Side-chain chemistry at a nanobody interface with a 4-fold beta flower protein

A protein surface that mixes oily and charged groups poses two problems at once. Nonpolar side chains favor burial, but burying a neighboring charge without a partner costs it the water that stabilizes it. The site considered here, on a 4-fold beta flower domain-containing protein from Anaerovorax sp. IOR16, is such a surface: it consists mostly of loops, and sets methionine, isoleucine and aromatic residues among lysines and aspartates. The binder is a 121-residue nanobody. All structures and binding changes described here come from computation, and none has been measured in the laboratory.

The target sequence is: MTKLWTWSGKFFGYRDGDNLWTYTGNHIGKLKGDIVFDKTGMYIGEIKSEKRLIFHMSHINRTLSPFSPHPRRATISRYSDYPGYAMYAGYKDFDYKKYLE

The starting nanobody sequence is: QVQLVESGGGLVQAGGSLRLSCAASGYTSSIYLVGWFRQAPGKEREGVAAMDWDDGETLYADSVKGRFTISRDKGKNTVYLQMDSLKPEDTATYYCAALVYVSGGTSSRHWGQGTQVTVSS

Here is the predicted structure of the unmutated complex.
């Protein structure tokens, strides 16, 4: 399992194979390489710099087949946040709040 | 959900200008990102310009920076692309796109049908 933070440094959850999980145990995405898609197959972001989730404003045309989320897993401890990285033009931070409430 | 209706495409000589419009209707209150994409024959669809609906932050492809301007009118739920100093390589079908938050923590992506822009030398 690979733990993942947003570009701004907020702990989000982890990658387990081709599946993205919140630390609260919700299966919210699938990965194709480092590209993240939600359950409807819509691009929602990507992994950049190994462990950081980010969103590229011009990549919204990317698509995957829809999927049914796996059952919820046990909540894991929220890991410490990292310092944020400087943002690149055309990127936005990963919108973690809508998946973590 | 959301419907997007594009207008303003056409034939123009190199160096000319066009203004594309994209009117959004339906459940538009949750739009959070808008953009313009284009697809030339034999190429993949590429991003041209994008804008965060709320704060107005913009992104442009390097090939159009300084020539194209994305804007919006929130009151009319309309997105614009002002295209100046047009070049033959700008010839493509142009698509409007919008991302909309939906209940349940997901987003939906909506496309217009596309409008043709042809730039003759």
């Amino acid at each position: 399992m690979t733990k993942l933070w947003t570009w701004s440094g907020k702990f989000f959850g982890y990658r387990d194979g081709d599946n993205l999980w919140t630390y609260t145990g919700n299966h919210i995405g699938k990965l194709k390489g480092d590209i993240v898609f939600d359950k409807t197959g819509m691009y929602i972001g990507e992994i950049k710099s190994e462990k950081r989730l980010i969103f590229h404003m011009s990549h919204i045309n990317r698509t995957l087949s829809p999927f049914s989320p796996h059952p919820r897993r046990a909540t894991i401890s929220r890991y410490s946040d990292y310092p944020g990285y400087a943002m690149y033009a055309g990127y936005k931070d990963f919108d973690y709040k809508k998946y973590l409430e | 959900q959301v419907q997007l209706v594009e207008s303003g495409g056409g034939l123009v000589q190199a160096g000319g200008s066009l203004r594309l419009s994209c009117a959004a209707s339906g459940y538009t209150s949750s739009i959070y990102l808008v953009g313009w994409f284009r697809q030339a024959p034999g190429k993949e669809r590429e991003g041209v310009a994008a804008m965060d609906w709320d704060d107005g932050e913009t992104l442009y492809a390097d090939s159009v920076k300084g020539r194209f301007t994305i804007s919006r009118d929130k009151g009319k739920n309309t997105v614009y692309l002002q295209m100046d100093s047009l070049k033959p390589e700008d010839t493509a079908t142009y698509y409007c796109a919008a991302l909309v938050y939906v209940s349940g923590g997901t987003s939906s992506r909506h496309w217009g049908q596309g409008t043709q822009v042809t730039v003759s030398s």

Residues are numbered sequentially along each chain, not by an antibody convention. In the starting model, the nanobody's L33, F37, A50, L59 and L99 cover a nonpolar patch formed by target F55, M57 and I60. In CDR2, D52, D55 and E57 pair with target K92, while CDR3 reaches toward target M42, D95 and K98. Each mutant is compared with the baseline, the best design up to that point, and substitutions are always in the nanobody.

The first mutant, Y to F at position 32 in CDR1 with G to Y at position 105 in CDR3, is predicted to be neutral. Y32 only grazes target M42, and F32 has no lasting contact. The new Y105 rests against target K98 and Y99, which the glycine hardly reaches, and nearby CDR3 residues pick up target D38, T40 and N61. These added contacts bring no evident benefit, and neither substitution is kept.

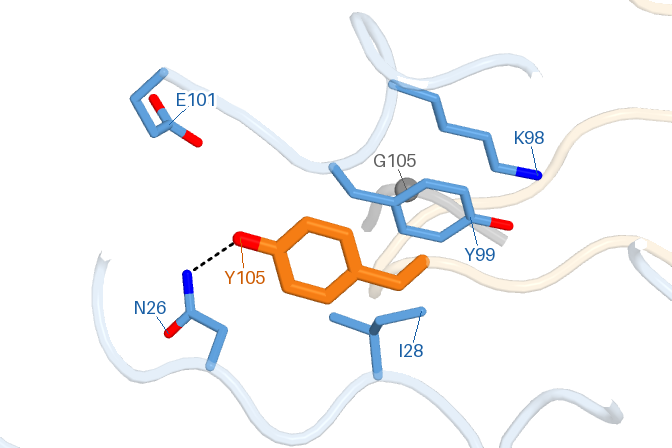
G to Y at position 105 near target N26, I28, K98 and Y99, with the old residue in gray, the new in orange and the target in blue. Each close-up shows one of several predicted models, with close polar atoms joined by dashes; the description keeps to bonds found in a majority of the models.

With G to Y at position 105 alone, predicted binding is essentially unchanged. The tyrosine again lies against target K98 and Y99 and now hydrogen bonds to target N26. There is apparently room for a ring here, but filling it is not enough, and the starting design remains the baseline.

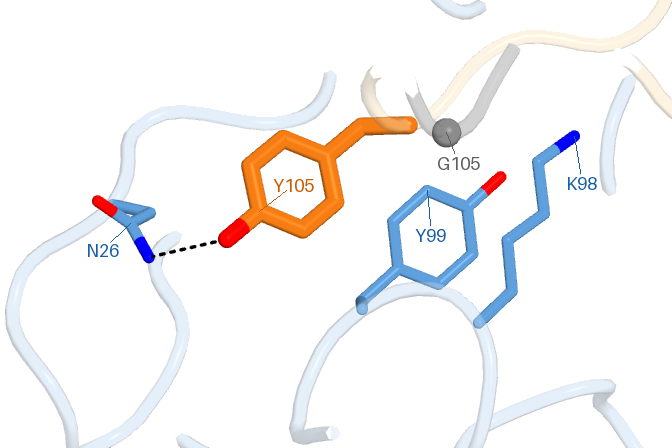
G to Y at position 105, with target N26, K98 and Y99.

R to H at position 109 in CDR3 is predicted to diminish binding. The arginine lies along target M42 and hydrogen bonds to the backbone of target I60 and R62. The mutant cannot be placed reliably on the target, so its contacts are unknown, but a shorter, mostly uncharged histidine probably cannot reach the same backbone oxygens.

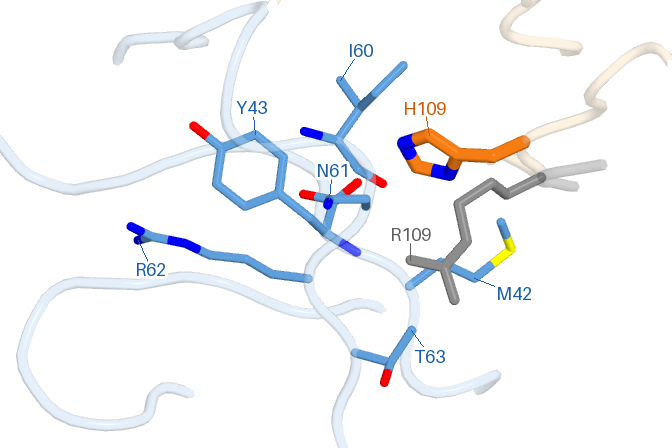
R to H at position 109, with target M42, I60, N61 and R62.

Combining L to N at position 33 in CDR1 with L to F at position 99 in CDR3 is expected to reduce affinity. Both leucines contact target F55 and I60, and L33 also meets M57. The mutant's binding geometry is uncertain. A polar amide may suit this oily patch poorly, or a rigid ring may crowd it, and the pair does not distinguish these explanations.

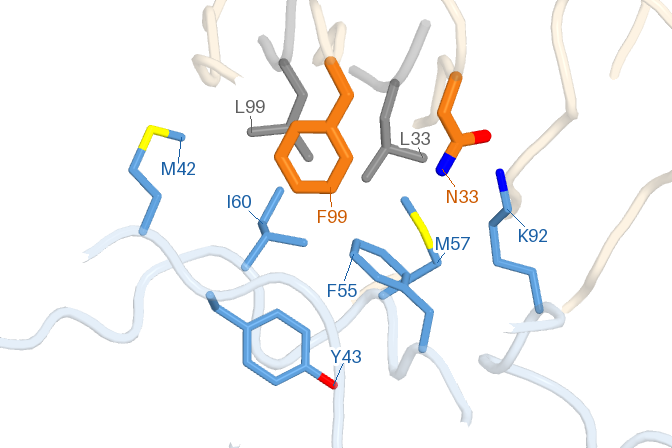
L to N at position 33 and L to F at position 99, with target F55, M57 and I60.

D to E at position 52 in CDR2, together with L to N at position 99, is predicted to be deleterious. D52 forms a salt bridge with target K92, and glutamate preserves the charge while lengthening its reach. Asparagine puts a polar group where leucine covers target F55 and I60. Either could be responsible, and no dependable model of the complex emerges.

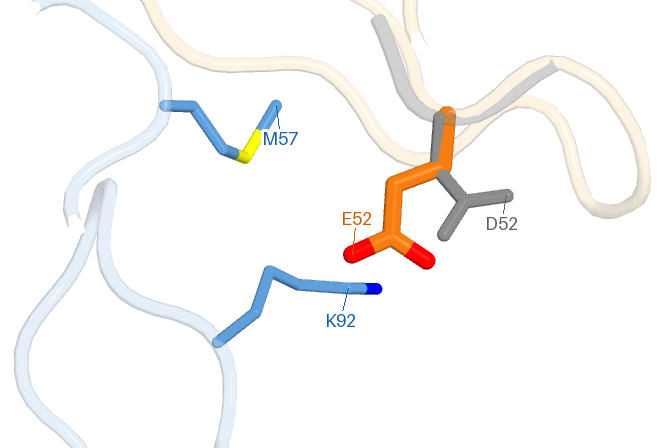
D to E at position 52, overlaid on the baseline's pose, with target M57 and K92.

Y to R at position 101 with G to Y at position 105, both in CDR3, is predicted to boost binding. Y101 hydrogen bonds to target D95 and leans on target K98, whereas R101 forms a salt bridge with D95. Y105 only brushes K98. Since that tyrosine is neutral alone, the arginine and its complementary charge are the likelier source of the gain, although it is not tested without Y105. Both substitutions enter the baseline.

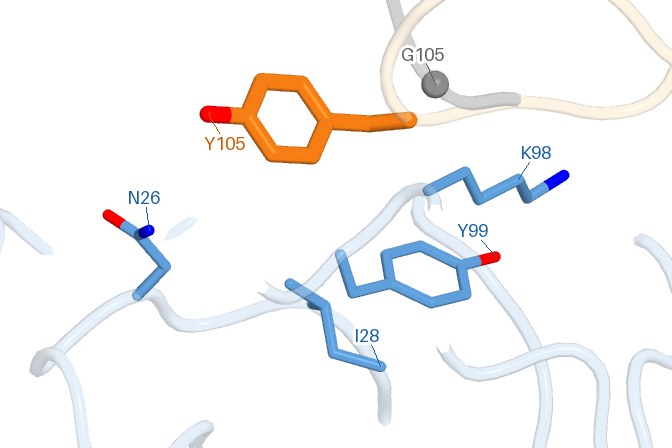
G to Y at position 105, with target N26, I28, K98 and Y99.

L to F at position 33 is expected to give a much weaker binder. In the baseline, L33 sits against target M57 and I60, while the mutant has no well-defined placement. Because phenylalanine is also nonpolar, the loss suggests that size and shape matter here as well as hydrophobicity.

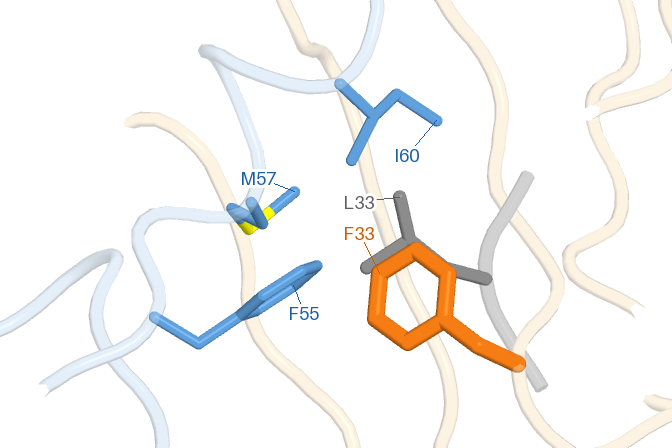
L to F at position 33, with target F55, M57 and I60.

For T to P at position 58 in CDR2 with V to L at position 102 in CDR3, predicted binding is reduced. Neither original residue holds a contact, and the new ones merely skim target M57 and K98, respectively. Elsewhere, nanobody E57 loses its hydrogen bond to the backbone of target G90, and L99 leaves target F55 for M42. New contacts from L59 to target M57 and from Y105 to target N26 do not compensate. Proline may distort the CDR2 backbone, but this mutant cannot assign the cause.

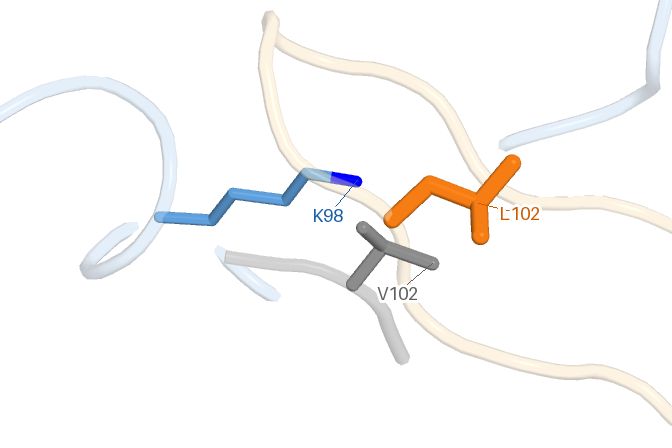
V to L at position 102, with target K98.

D to Y at position 55 and L to M at position 59, both in CDR2, are together predicted to be strongly deleterious. D55 pairs with target K92, and L59 rests on target G90. Tyrosine removes a negative charge, and methionine replaces a branched side chain with a more flexible one. With the mutant's position unresolved, their contributions cannot be separated.

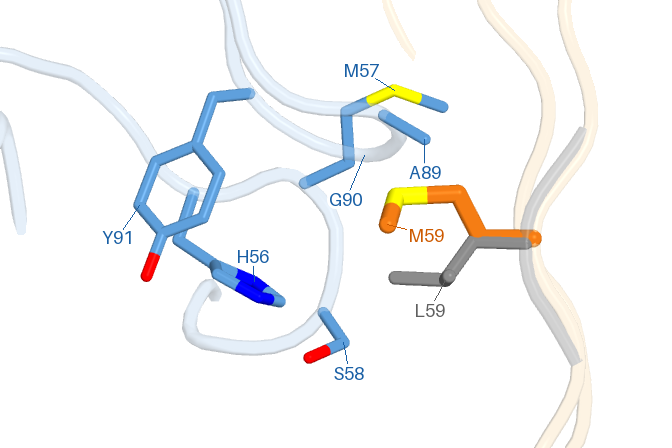
L to M at position 59, overlaid on the baseline's pose, with target M57, S58 and G90.

D to W at position 55, made alone, is expected to reduce affinity sharply. The resulting model is too uncertain to supply contacts, but tryptophan cannot reproduce the salt bridge to target K92. Both aromatic replacements are thus consistent with a need for the acid, although their bulk may also interfere.

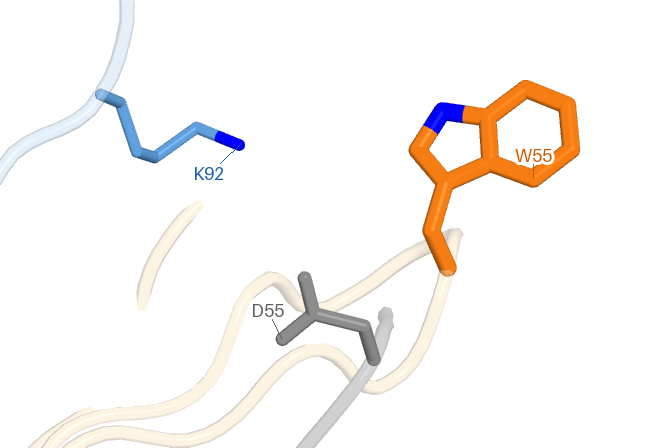
D to W at position 55, with target K92.

T to K at position 106 in CDR3 is predicted to weaken binding. The threonine makes only glancing contact with target K98, and the lysine mutant settles into no trustworthy arrangement. Repulsion is a plausible reason, since target K39 and K98 both lie nearby.

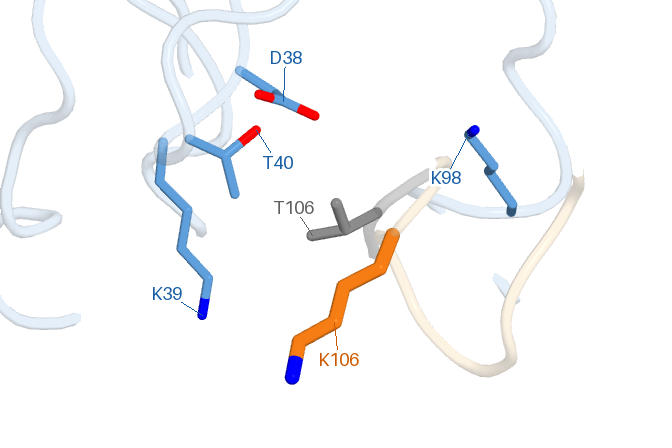
T to K at position 106, with target D38, K39, T40 and K98.

Restoring the tyrosine, R to Y at position 101, alongside V to M at position 102 is expected to yield a weaker binder. R101 pairs with target D95, V102 has no persistent partner, and the mutant's contacts cannot be established. The result agrees with a role for the arginine's charge, though the methionine may contribute.

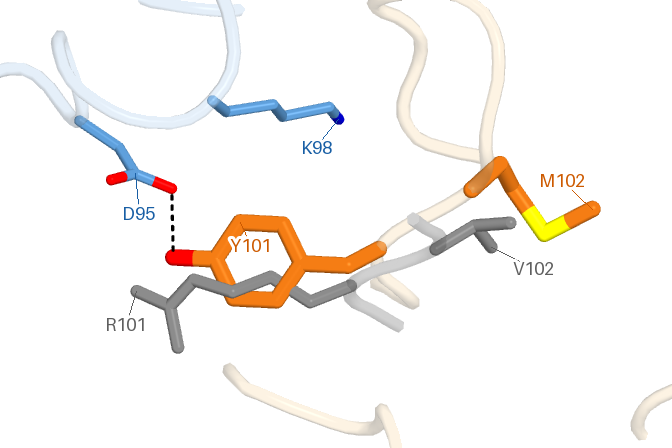
R to Y at position 101 and V to M at position 102, with target D95 and K98.

Y to F at position 32 with V to T at position 100 in CDR3 leaves predicted binding about the same. Neither position engages the target consistently before or after, which probably explains why losing one hydroxyl and gaining another matters little. The baseline is retained.

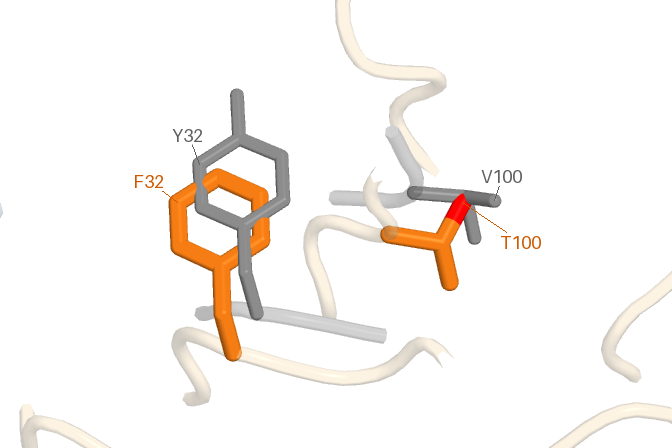
Y to F at position 32 and V to T at position 100, with no target residue close enough to be drawn.

Y to W at position 105 with S to F at position 107 in CDR3 is predicted to diminish binding greatly. Y105 lightly touches target K98, and S107 lies at the edge of target M42 and K98. The mutant's orientation is indeterminate. Two enlarged side chains may overfill the space around that lysine, but neither is tested alone.

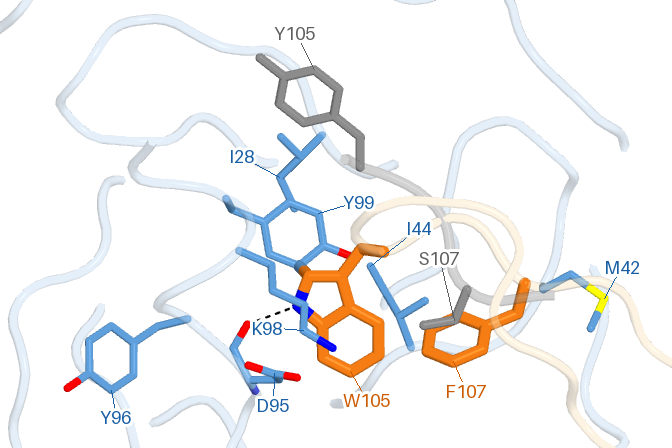
Y to W at position 105 and S to F at position 107, with target I28, M42, D95, K98 and Y99.

With D to A at position 52 and G to R at position 104 in CDR3, predicted binding is much reduced. Alanine removes the carboxylate that pairs with target K92. G104 has no stable contact, but arginine there restricts the backbone and brings positive charge near target K98. No reliable complex is available to show which effect dominates.

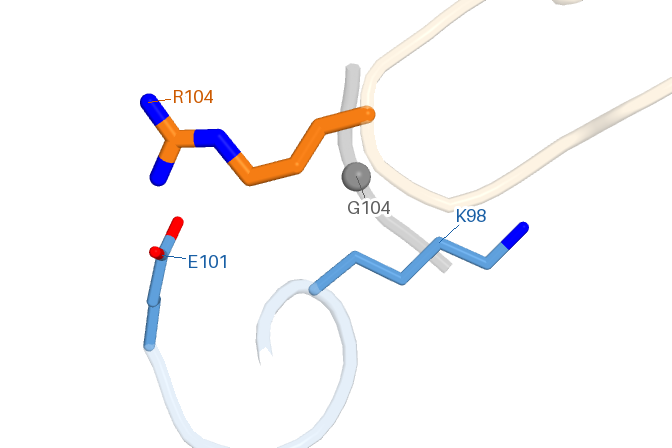
G to R at position 104, with target K98 and E101.

L to Y at position 33 with T to R at position 106 is predicted to be highly deleterious. The mutant's contacts are unknown, but each substitution resembles one that is unfavorable alone: a ring replaces the leucine against target M57 and I60, and a cation replaces the threonine near target K98. Both may contribute.

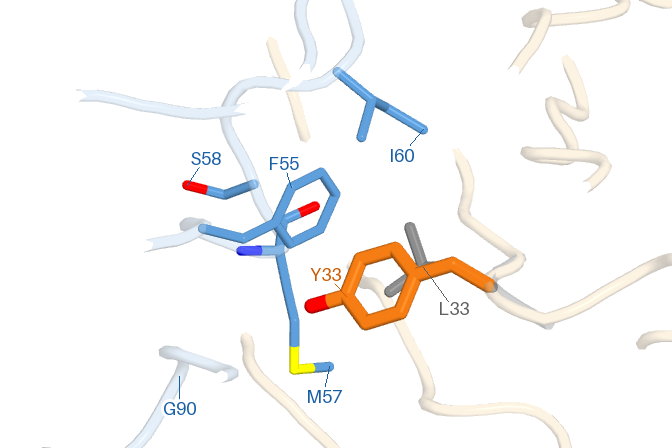
L to Y at position 33, overlaid on the baseline's pose, with target F55, M57 and I60.

Y to F at position 105 with S to D at position 107 is expected to enhance affinity substantially. Where serine only approaches target M42 and K98, aspartate lies against M42 and forms a salt bridge with K98, despite the like charge of target D95 close by. F105 gives up the tyrosine's slight contact with K98 and has no steady partner. Nanobody L99 also gains target M42, and T106 gains target K39 and T40. The new ion pair is an attractive explanation, though its effect is not isolated. Both substitutions are carried forward.

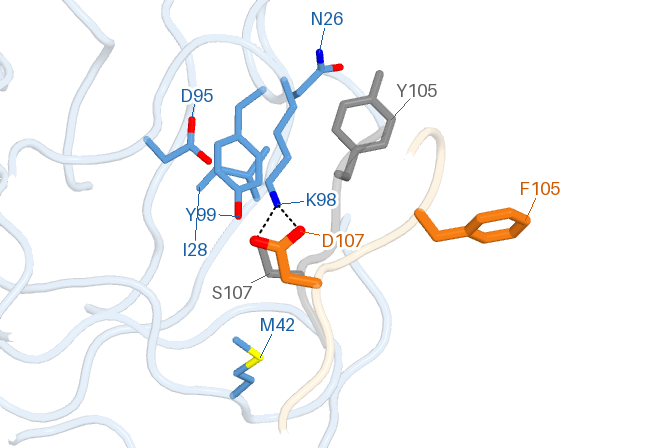
S to D at position 107 and Y to F at position 105, with target N26, I28, M42, D95 and K98.

A to L at position 97 in CDR3 with L to F at position 99 is predicted to lower affinity markedly. L97 presses on target I60, which alanine scarcely reaches, while F99 keeps target M42 and I60 but loses F55. Nanobody R109 loses a hydrogen bond to target T63, although L59 gains target M57 and F105 gains target N26 and I28. The added bulk may shift the nanobody out of its preferred register, but neither substitution can be blamed individually.

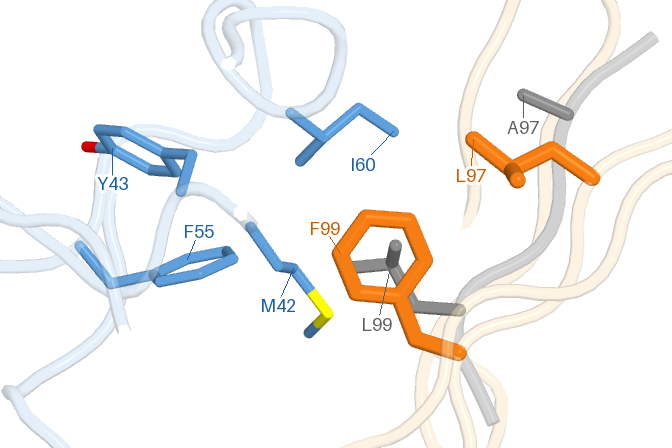
L to F at position 99 and A to L at position 97, with target M42, F55 and I60.

V to L at position 102, on its own, is predicted to be beneficial. Valine has no regular contact, whereas the backbones of L102 and G104 now hydrogen bond to target K98, and F105 settles against target N26 and I28. The leucine therefore seems to act through the shape of the loop. This casts suspicion on the proline in the earlier pairing, although the baseline has changed since then. The substitution is kept.

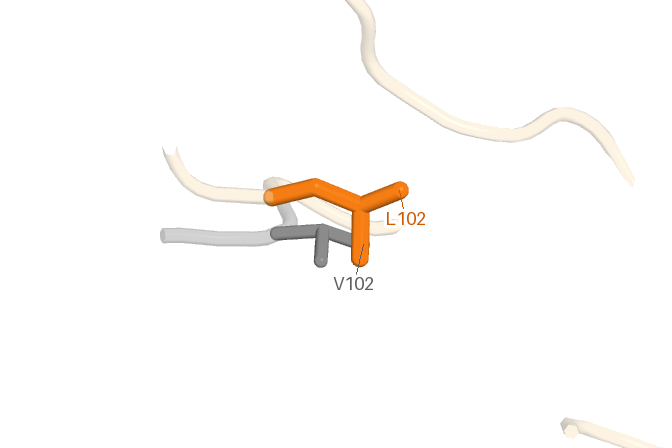
V to L at position 102, with no target residue close enough to be drawn.

This mutant is the best design overall and is expected to be a much stronger binder than the starting nanobody, with a confidently modelled interface. It carries Y to R at position 101, V to L at position 102, G to F at position 105 and S to D at position 107, all in CDR3.

The final sequence is: QVQLVESGGGLVQAGGSLRLSCAASGYTSSIYLVGWFRQAPGKEREGVAAMDWDDGETLYADSVKGRFTISRDKGKNTVYLQMDSLKPEDTATYYCAALVRLSGFTDSRHWGQGTQVTVSS

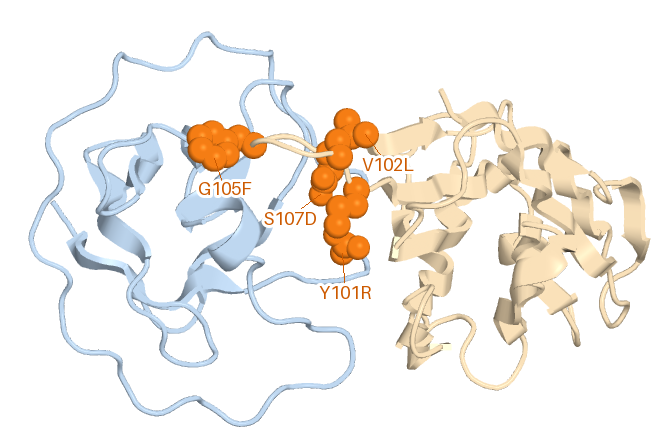
The whole final complex, with the target in pale blue, the nanobody in pale orange and the side chains that differ from the start as orange spheres.

The predictions favor a binder that fits the nonpolar patch closely and answers the target's lysines with oxygen atoms. Target F55, M57 and I60 are best covered by leucines at nanobody positions 33 and 99, supported by F37 and A50. The evidence is firmest at position 33, since position 99 is only varied in pairs. Target K92 is matched by the acids D52, D55 and E57. Target K98 is met by an aspartate at position 107 and by the backbone at positions 102, 104 and 106, with leucine preferred to valine at 102. Arginine at position 109 reaches the backbone of target I60 and R62, and F105 rests on target N26, I28 and Y99. Arginine is also favored at position 101, although its salt bridge to target D95 is not among the final model's contacts.

The predictions disfavor aromatic residues at nanobody positions 33 and 55, histidine at 109 and positive charge at 106. Less certainly, they disfavor altering D52, added bulk at 97, 99 and 107, and proline at 58. Extra contact alone is a poor guide on this surface, where the fit of each side chain and the pairing of its charge appear to matter more.